# Fitting an antibody Fv to a bacterial YCII-related protein

The surface covered by this antibody Fv lay on a bacterial YCII-related domain-containing protein. It consisted of a helical stretch, where methionines and alanines mixed with polar side chains, and a short loop leading into a strand.

Target sequence: MKEYLLLFRNLSGENNYILTPQDMAEDMPAWQSWIGNIAMQGKLISTQPIEYEGKIVSNQGINQCPDKTESNLLVAGYLICKADDLTEVEGWSKNCPILKYPHGSVEIRPIIPFPNN

Starting Fv: VH: EVQLVESGAEVKKPGSSVKVSCKASGDFFRFYLFSWVRQAPGQGLEWMGGIVPLFGTANYAQKFQGRVTITADESTSTAYMELSSLRSEDTAVYYCARKLFFVIEESPELRGSEVWGQGTTVTVSS VL: QSALTQPASVSGSLGQSVTISCTGSSSDDKNLIYVSWYQQHPGKAPNLMIYDTNRASGVSNRFSGSKSGNTASLTISGLQAEDEADYYCSSYANFIVIVFGGGTKLTVL

Structure prediction before any mutation:
């Protein structure tokens, strides 16, 4: 099986959606069920939610994320899975709870395997 | 049948540490929420912290932050809770509890199934 | 202190109904999340009765749970002597952080 990284993104920043504790509470059942289906197939490797605020370090310095003056598509979580091909992962992703939000998305990235020792 | 077997009762001195184990049987160890809950004599239930082994990182109630460490060992299907700097008010029964954190559509009734260990009595006395 | 408020005690007569309340912080910034109800008899581990608003497996239909806004309720109808116990509510406070109520002693008269 190949490994895939899924990045869950949503819009944030001033005048945009900001997930509240209430929004996260209402979303938990859907996320638990959606992730559970992947896990029970033995295909879930890792998953974590990602905090709203962070920092960007670049050659230009250290900036806050999100930028409060801009719209930001933030990574709200990730999932690493095993699957036979990208089409299988696409099939799961169509039902991802993040997609209930107008700007929610799932980015699917095949993982390059490291050599085993 | 799924069971949680906790380690035996302990008597400890103030200032020392205690580590309680909770061995689970059955499948899917990584996908359960394992909680540690204590109950002092005549008192209510107090959630101390928990871990979903898949996430690898435990979460703690604010009251216990800095004194409690919760870990999970997938190879032995065992969760652990260690409480340091013991005081007499830490005398309590310490329970582990397990519930399915990730719900599956084939067995939705598992959301209503929760397993508790028998409890480990920890006595802190000089 | 507990983030969930329960009455310290309630009582009811055999065959009647009682309701035990569980109220979150008076702040409007948090609702109850996945409220569960536990029954505990002396010397025993807690037993799950209600998860969210559903009865746990094997639990009598005399037990029902409900939630409205920031308050959850456990109702026990047709009270029996064996219902005399301590009852706790719980809720998620965040991600996997759980809080318990202070507990309610039910006395069956």
């Amino acid at each position: 099986m190949k490994e895939y990284l899924l990045l869950f993104r949503n819009l944030s920043g001033e005048n945009n959606y900001i997930l509240t504790p209430q929004d996260m509470a209402e979303d938990m059942p859907a996320w638990q069920s959606w992730i559970g289906n992947i896990a029970m197939q033995g295909k879930l490797i890792s998953t974590q939610p990602i905090e709203y605020e962070g920092k960007i370090v670049s050659n230009q310095g250290i900036n806050q994320c999100p930028d409060k003056t801009e719209s930001n598509l933030l990574v709200a979580g990730y999932l690493i899975c095993k699957a036979d091909d990208l089409t299988e992962v696409e099939g799961w992703s169509k039902n991802c709870p993040i997609l209930k939000y107008p700007h929610g998305s799932v980015e699917i990235r095949p993982i390059i395997p490291f050599p085993n020792n | 049948e799924v069971q949680l077997v906790e380690s035996g009762a302990e008597v400890k001195k103030p200032g020392s540490s205690v580590k309680v184990s909770c061995k689970a049987s059955g499948d899917f160890f990584r996908f359960y929420l394992f909680s540690w809950v204590r109950q002092a004599p005549g008192q209510g239930l107090e959630w101390m912290g928990g871990i979903v082994p898949l996430f690898g990182t435990a979460n703690y109630a604010q009251k216990f932050q800095g004194r409690v460490t919760i870990t999970a060992d997938e190879s032995t299907s065992t969760a652990y809770m260690e409480l340091s700097s013991l005081r007499s008010e830490d005398t309590a029964v310490y329970y582990c509890a397990r519930k399915l954190f990730f719900v599956i559509e084939e067995s939705p009734e598992l959301r209503g199934s929760e397993v508790w260990g028998q409890g480990t009595t920890v006595t802190v006395s000089s | 202190q507990s983030a969930l408020t329960q009455p310290a005690s309630v009582s009811g007569s055999l065959g009647q109904s009682v309701t035990i309340s569980c109220t979150g912080s008076s702040s409007d910034d948090k609702n109850l999340i996945y409220v569960s109800w536990y029954q505990q008899h002396p010397g025993k581990a807690p037993n799950l009765m209600i998860y969210d608003t559903n009865r746990a497996s094997g639990v009598s239909n005399r037990f029902s749970g409900s939630k409205s806004g920031n308050t959850a309720s456990l109702t026990i109808s047709g009270l029996q002597a064996e219902d005399e116990a301590d009852y706790y509510c719980s809720s998620y406070a965040n991600f996997i952080v759980i809080v318990f109520g202070g507990g309610t002693k039910l006395t069956v008269l």

All structures, and every verdict on whether binding improved, weakened or held, came from computation rather than measurement. Numbering is sequential along each chain. Binder residues are marked heavy or light, and all others belong to the target. Each variant was built on the best design so far and compared with it.

## Heavy L54→V and heavy F102→P

Predicted affinity fell with heavy L54→V in CDR-H2 and heavy F102→P in CDR-H3. Neither this variant nor the start could be placed reliably on the target, so no contacts explained the fall. Both substitutions shrank hydrophobic side chains, and proline also restricted the backbone. The starting design was kept.

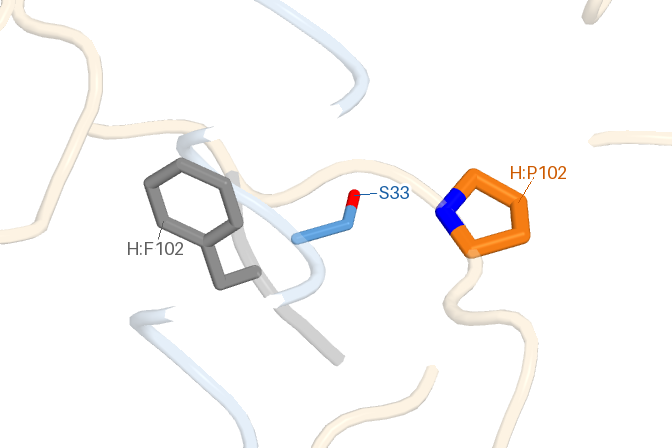
Heavy F102→P is shown near target S33, with the old side chain gray, the new one orange and the target blue. Throughout, dashed lines are the polar contacts of just the one model drawn; the text counts only contacts that most of the models share.

## Heavy F31→L and light N94→G

With heavy F31→L in CDR-H1 and light N94→G in CDR-L3, predicted affinity rose. The Fv now took a defined position, with heavy L31 against target A39, while light G94 made no lasting contact. Leucine may have fitted beside the helix better than a broad ring, or glycine may have relaxed its loop. Their effects could not be separated, and both were carried forward.

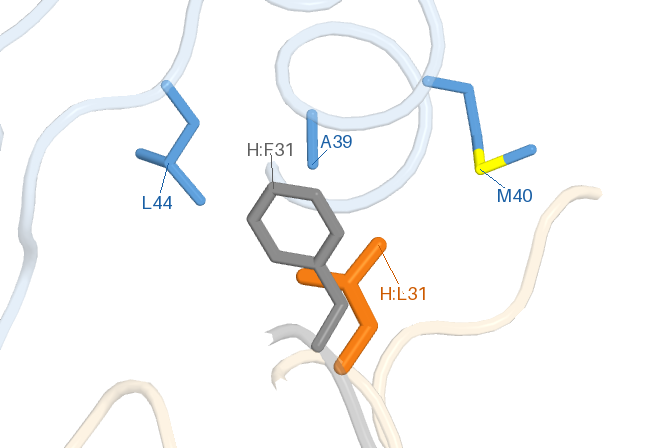
Heavy F31→L is shown with target A39, M40 and L44.

## Heavy F102→Y and light Y34→R

Heavy F102→Y with light Y34→R in CDR-L1 made predicted affinity fall sharply. Heavy F102 had rested against target Q32 and I35, and light Y34 against P29, but the variant had no dependable placement. A hydroxyl near I35 or a charge near P29 may have suited those nonpolar side chains poorly.

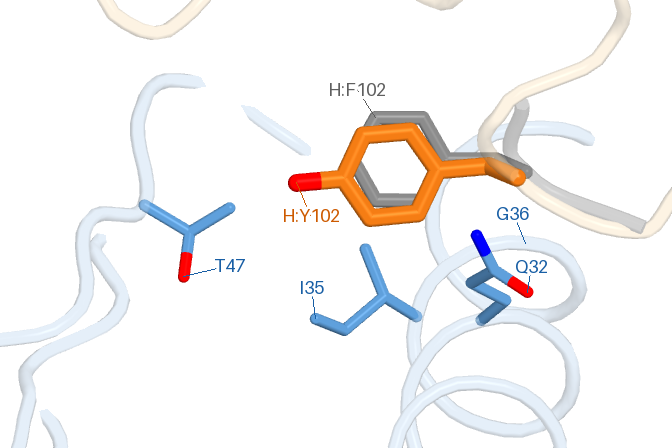
Heavy F102→Y is shown with target Q32, I35, G36 and T47.

## Heavy R30→Y, heavy F101→P and light I33→R

A large fall in predicted affinity followed heavy R30→Y, heavy F101→P and light I33→R. Heavy R30 had hydrogen-bonded to the backbone of target L44 and I45, and light I33 had touched A25. Heavy F101 had lain against M28 while its backbone bonded to Q32. The variant's position was uncertain, and any of the three substitutions could have been responsible.

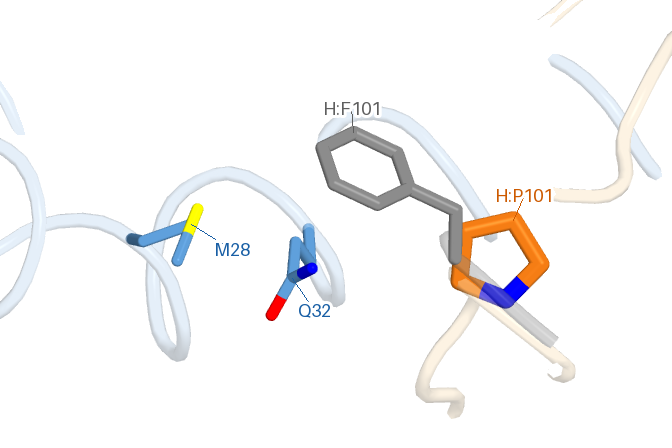
Heavy F101→P is shown with target M28 and Q32.

## Heavy F102→L and light I33→M

Predicted affinity fell steeply with heavy F102→L and light I33→M. The old side chains had met target Q32 and I35, and A25, respectively, and no convincing complex emerged with the new ones. Both replacements were hydrophobic, which suggested that shape also mattered at one or both positions.

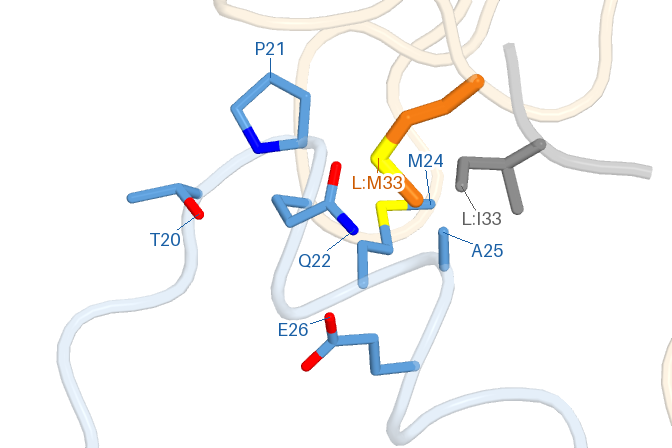
Light I33→M is shown with target P21, Q22, M24, A25 and E26.

## Heavy F55→A and heavy V103→H

Heavy F55→A and heavy V103→H brought a large fall in predicted affinity. Heavy F55 had covered target T47 and Q48 on the strand, with a backbone hydrogen bond to Q48, and heavy V103 had met Q32. The variant could not be positioned with confidence. Alanine may have left a gap over the strand, or histidine may have crowded the helix.

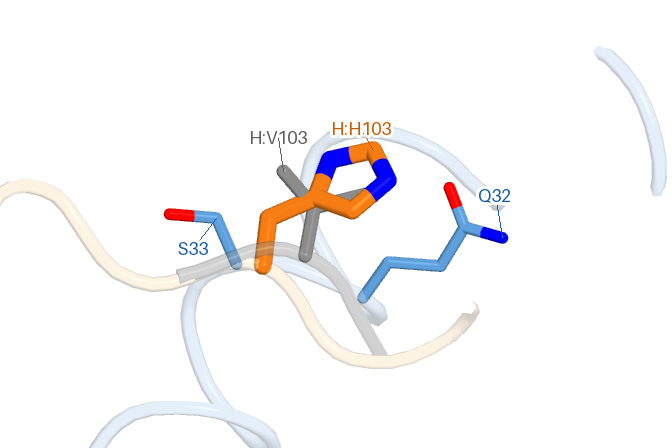
Heavy V103→H is shown with target Q32 and S33.

## Light D29→I

Light D29→I alone, in CDR-L1, raised predicted affinity. The aspartate had made no persistent contact, and the isoleucine only grazed target Q22. Elsewhere, light N31 gained a hydrogen bond to E26, and heavy I104 moved from M40 to G36 and N37. The benefit was probably indirect, perhaps from reshaping the loop or removing a negative charge near the acidic E26. This substitution was carried forward.

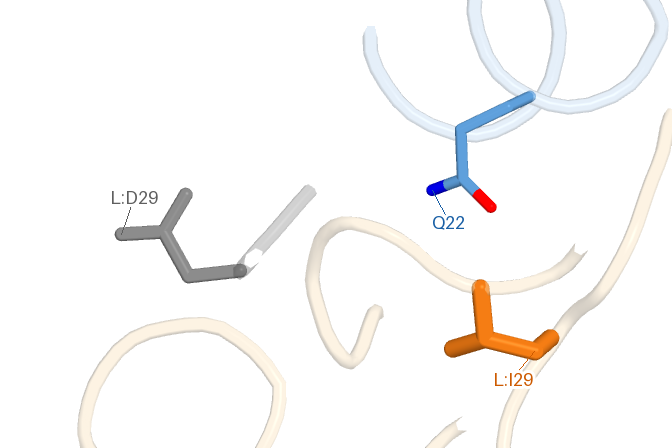
Light D29→I is shown with target Q22.

## Heavy R30→V and heavy V103→N

Predicted affinity fell with heavy R30→V and heavy V103→N. The short valine could not replace the arginine's hydrogen bond to the backbone of target I45. Heavy N103 skimmed Q32, S33 and G36 as its predecessor had, and heavy I104 shifted back to M40. The missing bond was a plausible cause, though it was not tested alone.

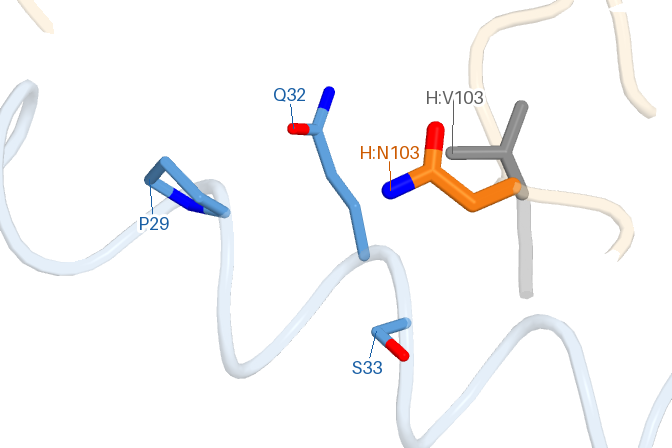
Heavy V103→N is shown with target P29, Q32 and S33.

## Heavy L100→I, heavy V103→I and light D28→E

Heavy L100→I, heavy V103→I and light D28→E left predicted affinity about level. Heavy position 100 lost its contact with target M40, which heavy I104 picked up. Heavy I103 sat closer to Q32 and formed a backbone-to-backbone hydrogen bond with it, while light E28 brushed Q22 as the aspartate had. Gains and losses may have cancelled, and the substitutions were not kept.

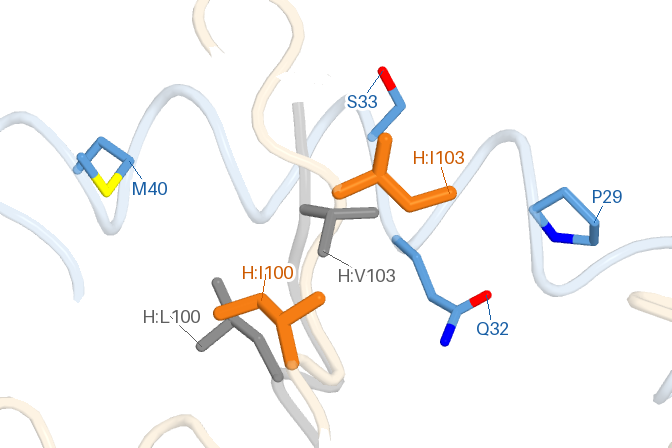
Heavy V103→I and heavy L100→I are shown with target P29, Q32, S33 and M40.

## Heavy F102→E

On its own, heavy F102→E made predicted affinity fall sharply. The phenyl ring had pressed against target Q32 and I35, and with glutamate the Fv had no reliable position. Burying a carboxylate beside an isoleucine costs hydration without offering a countercharge, which probably compounded the loss of the ring.

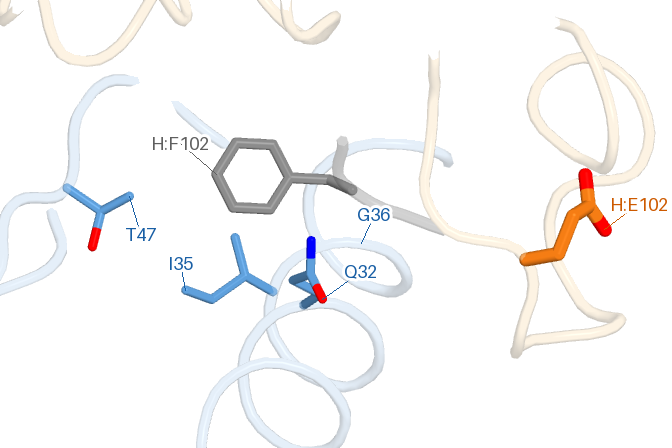
Heavy F102→E is shown with target Q32, I35, G36 and T47.

## Heavy F102→H and heavy V103→E

Predicted affinity fell a long way with heavy F102→H and heavy V103→E. The Fv shifted, so that heavy H102 met target P29 instead of Q32 and I35, and heavy E103 held no contact. Heavy R30 exchanged its bond to I45 for contact with L44, and heavy I104 left G36 and N37. Heavy F28 reached M40 and the heavy L31 backbone bonded to Q32, but these additions apparently did not compensate.

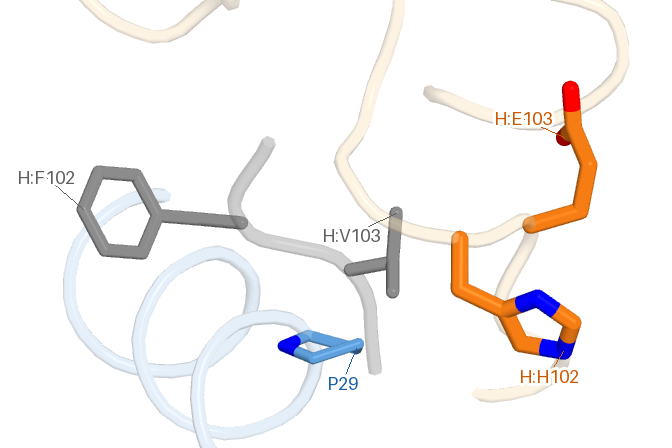
Heavy F102→H and heavy V103→E are shown with target P29.

## Heavy F55→Y and light A93→G

With heavy F55→Y and light A93→G, predicted affinity hardly moved. The tyrosine preserved the contacts with target T47 and Q48, including the backbone hydrogen bond, and also reached P49. Light position 93 stayed at the fringe of P21, Q22 and A25. The strand seemed to accept either aromatic ring, and the best design so far stayed unchanged.

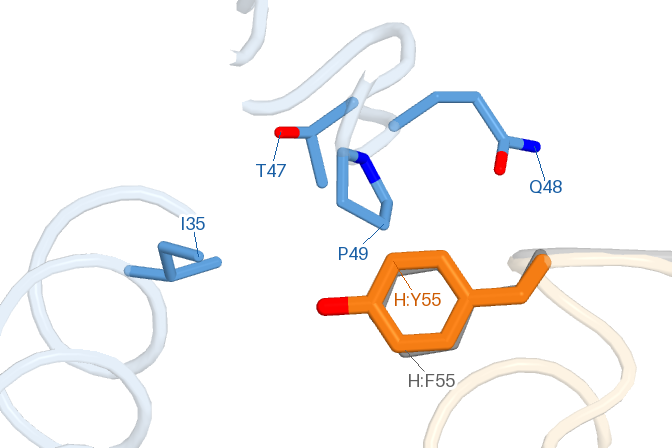
Heavy F55→Y is shown with target I35, T47, Q48 and P49.

## Heavy V103→P, light N31→Y and light F95→M

Together, heavy V103→P, light N31→Y and light F95→M lowered predicted affinity. Light Y31 kept the backbone bond to target Q22 but merely leaned on E26, where asparagine had hydrogen-bonded. Light M95 met M28 and P49 rather than M24 and P49. Heavy P103 settled against Q32 and S33, and heavy I104 traded N37 for M40. The losses at E26 and M24 may have outweighed the new packing.

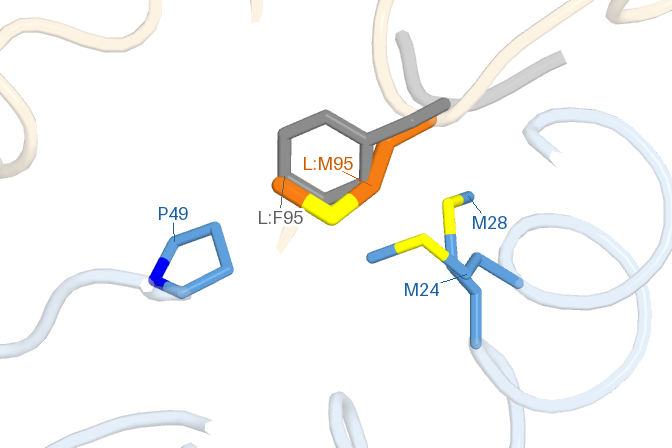
Light F95→M is shown with target M24, M28 and P49.

## Heavy I104→Q and heavy E105→L

Predicted affinity held roughly steady after heavy I104→Q and heavy E105→L. The glutamine gave up the isoleucine's contact with target G36 but hydrogen-bonded to N37. The leucine retained a backbone bond to S33 and added packing there. This part of CDR-H3 appeared tolerant of quite different chemistry, and neither substitution was kept.

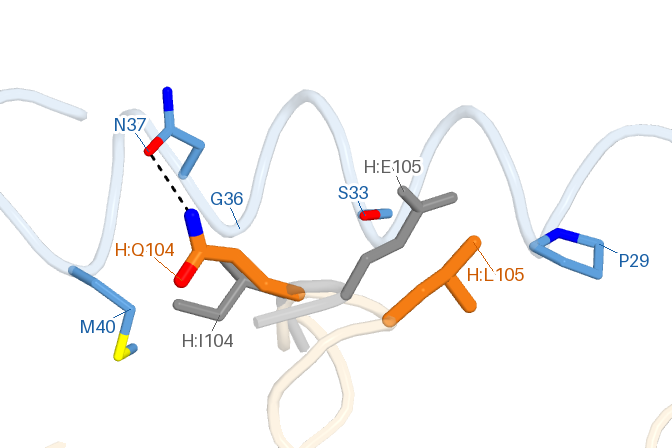
Heavy I104→Q and heavy E105→L are shown with target P29, S33, G36, N37 and M40.

## Heavy F101→Y, heavy I104→P and heavy E105→P

Predicted affinity rose with heavy F101→Y, heavy I104→P and heavy E105→P. Heavy Y101 preserved the contacts with target M28 and Q32, backbone bond included. Heavy P104 lay on M40 instead of G36 and N37, and heavy P105 replaced a backbone bond to S33 with packing. Light Y34 gained contact with M28 and lost a hydrogen bond to Q32. The prolines may have stiffened CDR-H3 in a suitable shape, but no substitution could be credited separately. All three were carried forward.

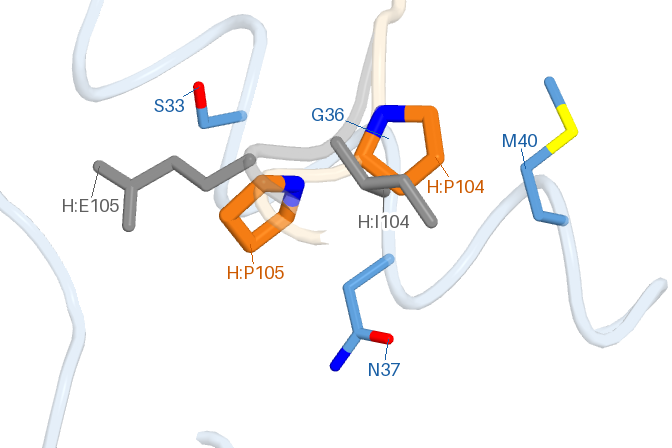
Heavy I104→P and heavy E105→P are shown with target S33, G36, N37 and M40.

## Heavy Y101→R and light I29→H

Heavy Y101→R and light I29→H produced a steep fall in predicted affinity. The tyrosine had covered target M28 and Q32, whereas the isoleucine had only brushed Q22. The variant lacked a trustworthy placement. Swapping a ring for a charge beside methionine seemed the likelier cause, although light position 29 had already proved influential despite little contact.

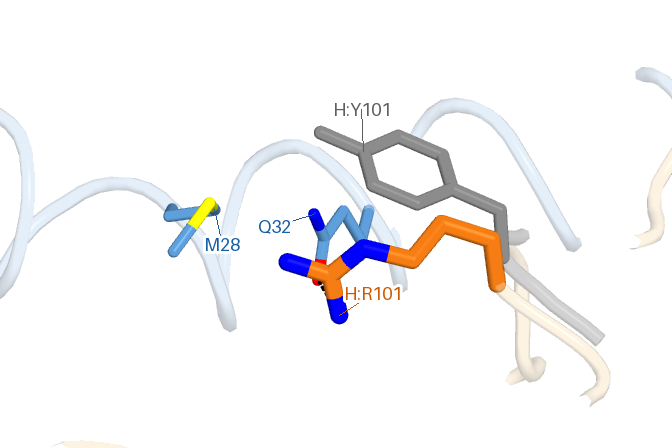
Heavy Y101→R is shown with target M28 and Q32.

## Light I33→Q and light F95→Y

With light I33→Q and light F95→Y, predicted affinity fell. The isoleucine had nestled among target A25, E26 and P29, which glutamine scarcely reached. Light Y95 met P49 instead of M24 and M28, and heavy P105 lost contact with S33. The more polar side chains probably suited this largely nonpolar helix face less well, and both were dropped.

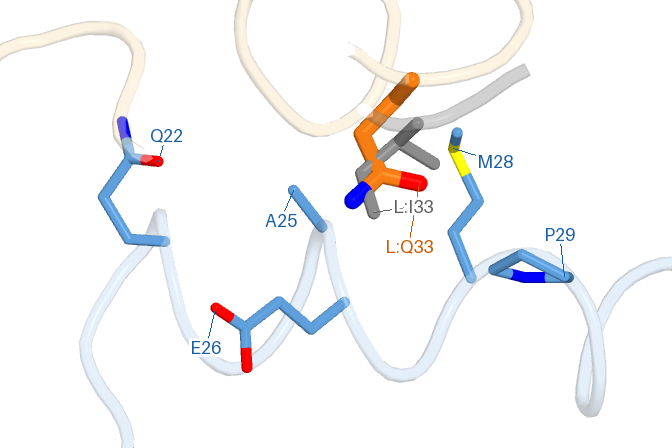
Light I33→Q is shown with target Q22, A25, E26, M28 and P29.

## The resulting design

The best design overall combined heavy F31→L, F101→Y, I104→P and E105→P with light D29→I and N94→G. Its predicted affinity was far above that of the start, and its modelled interface was moderately confident.

Final Fv: VH: EVQLVESGAEVKKPGSSVKVSCKASGDFFRLYLFSWVRQAPGQGLEWMGGIVPLFGTANYAQKFQGRVTITADESTSTAYMELSSLRSEDTAVYYCARKLYFVPPESPELRGSEVWGQGTTVTVSS VL: QSALTQPASVSGSLGQSVTISCTGSSSDIKNLIYVSWYQQHPGKAPNLMIYDTNRASGVSNRFSGSKSGNTASLTISGLQAEDEADYYCSSYAGFIVIVFGGGTKLTVL

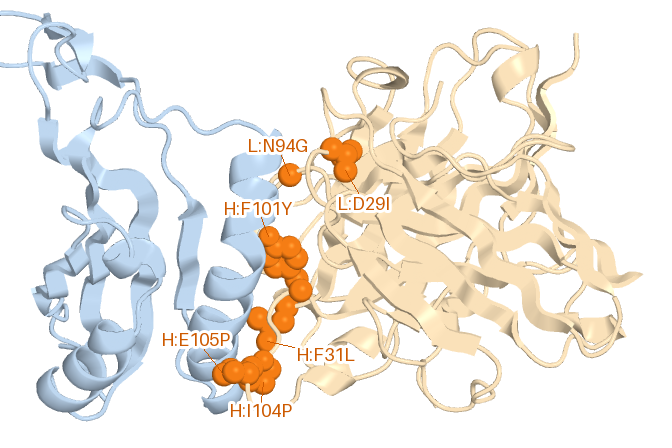
The whole final complex is shown with the target pale blue, the binder pale orange and the side chains that differ from the start as orange spheres.

## What this target wants from a binder

The predictions favored aromatic rings against the helical stretch and the strand. Phenylalanine at heavy 102, against target I35, had the clearest support, since every variant replacing it fared worse, including one single substitution. Heavy 101 accepted tyrosine or phenylalanine over M28 and Q32, as did heavy 55 over T47 and Q48. On the light chain, the predictions favored light I33, light Y34 and light F95 across the patch formed by M24, A25, M28 and P29, although that evidence came from combined substitutions.

Around this core, the favored design had hydrogen bonds from heavy R30 to the backbone of L44 and I45, from heavy R111 to Q32, and from light N31 to E26 and Q22. Leucines at heavy 31, 54 and 100 covered A39, L44 and M40, respectively. Isoleucine was preferred to aspartate at light 29, and heavy 104 and 105 accommodated varied side chains, including prolines.

The predictions argued against shrinking the central rings, putting charged or more polar side chains on the nonpolar patches, and giving up the hydrogen bonds of heavy R30 or light N31. Proline's value appeared to depend on position, as every variant placing it at heavy 101, 102 or 103 lost predicted affinity, though always alongside other substitutions.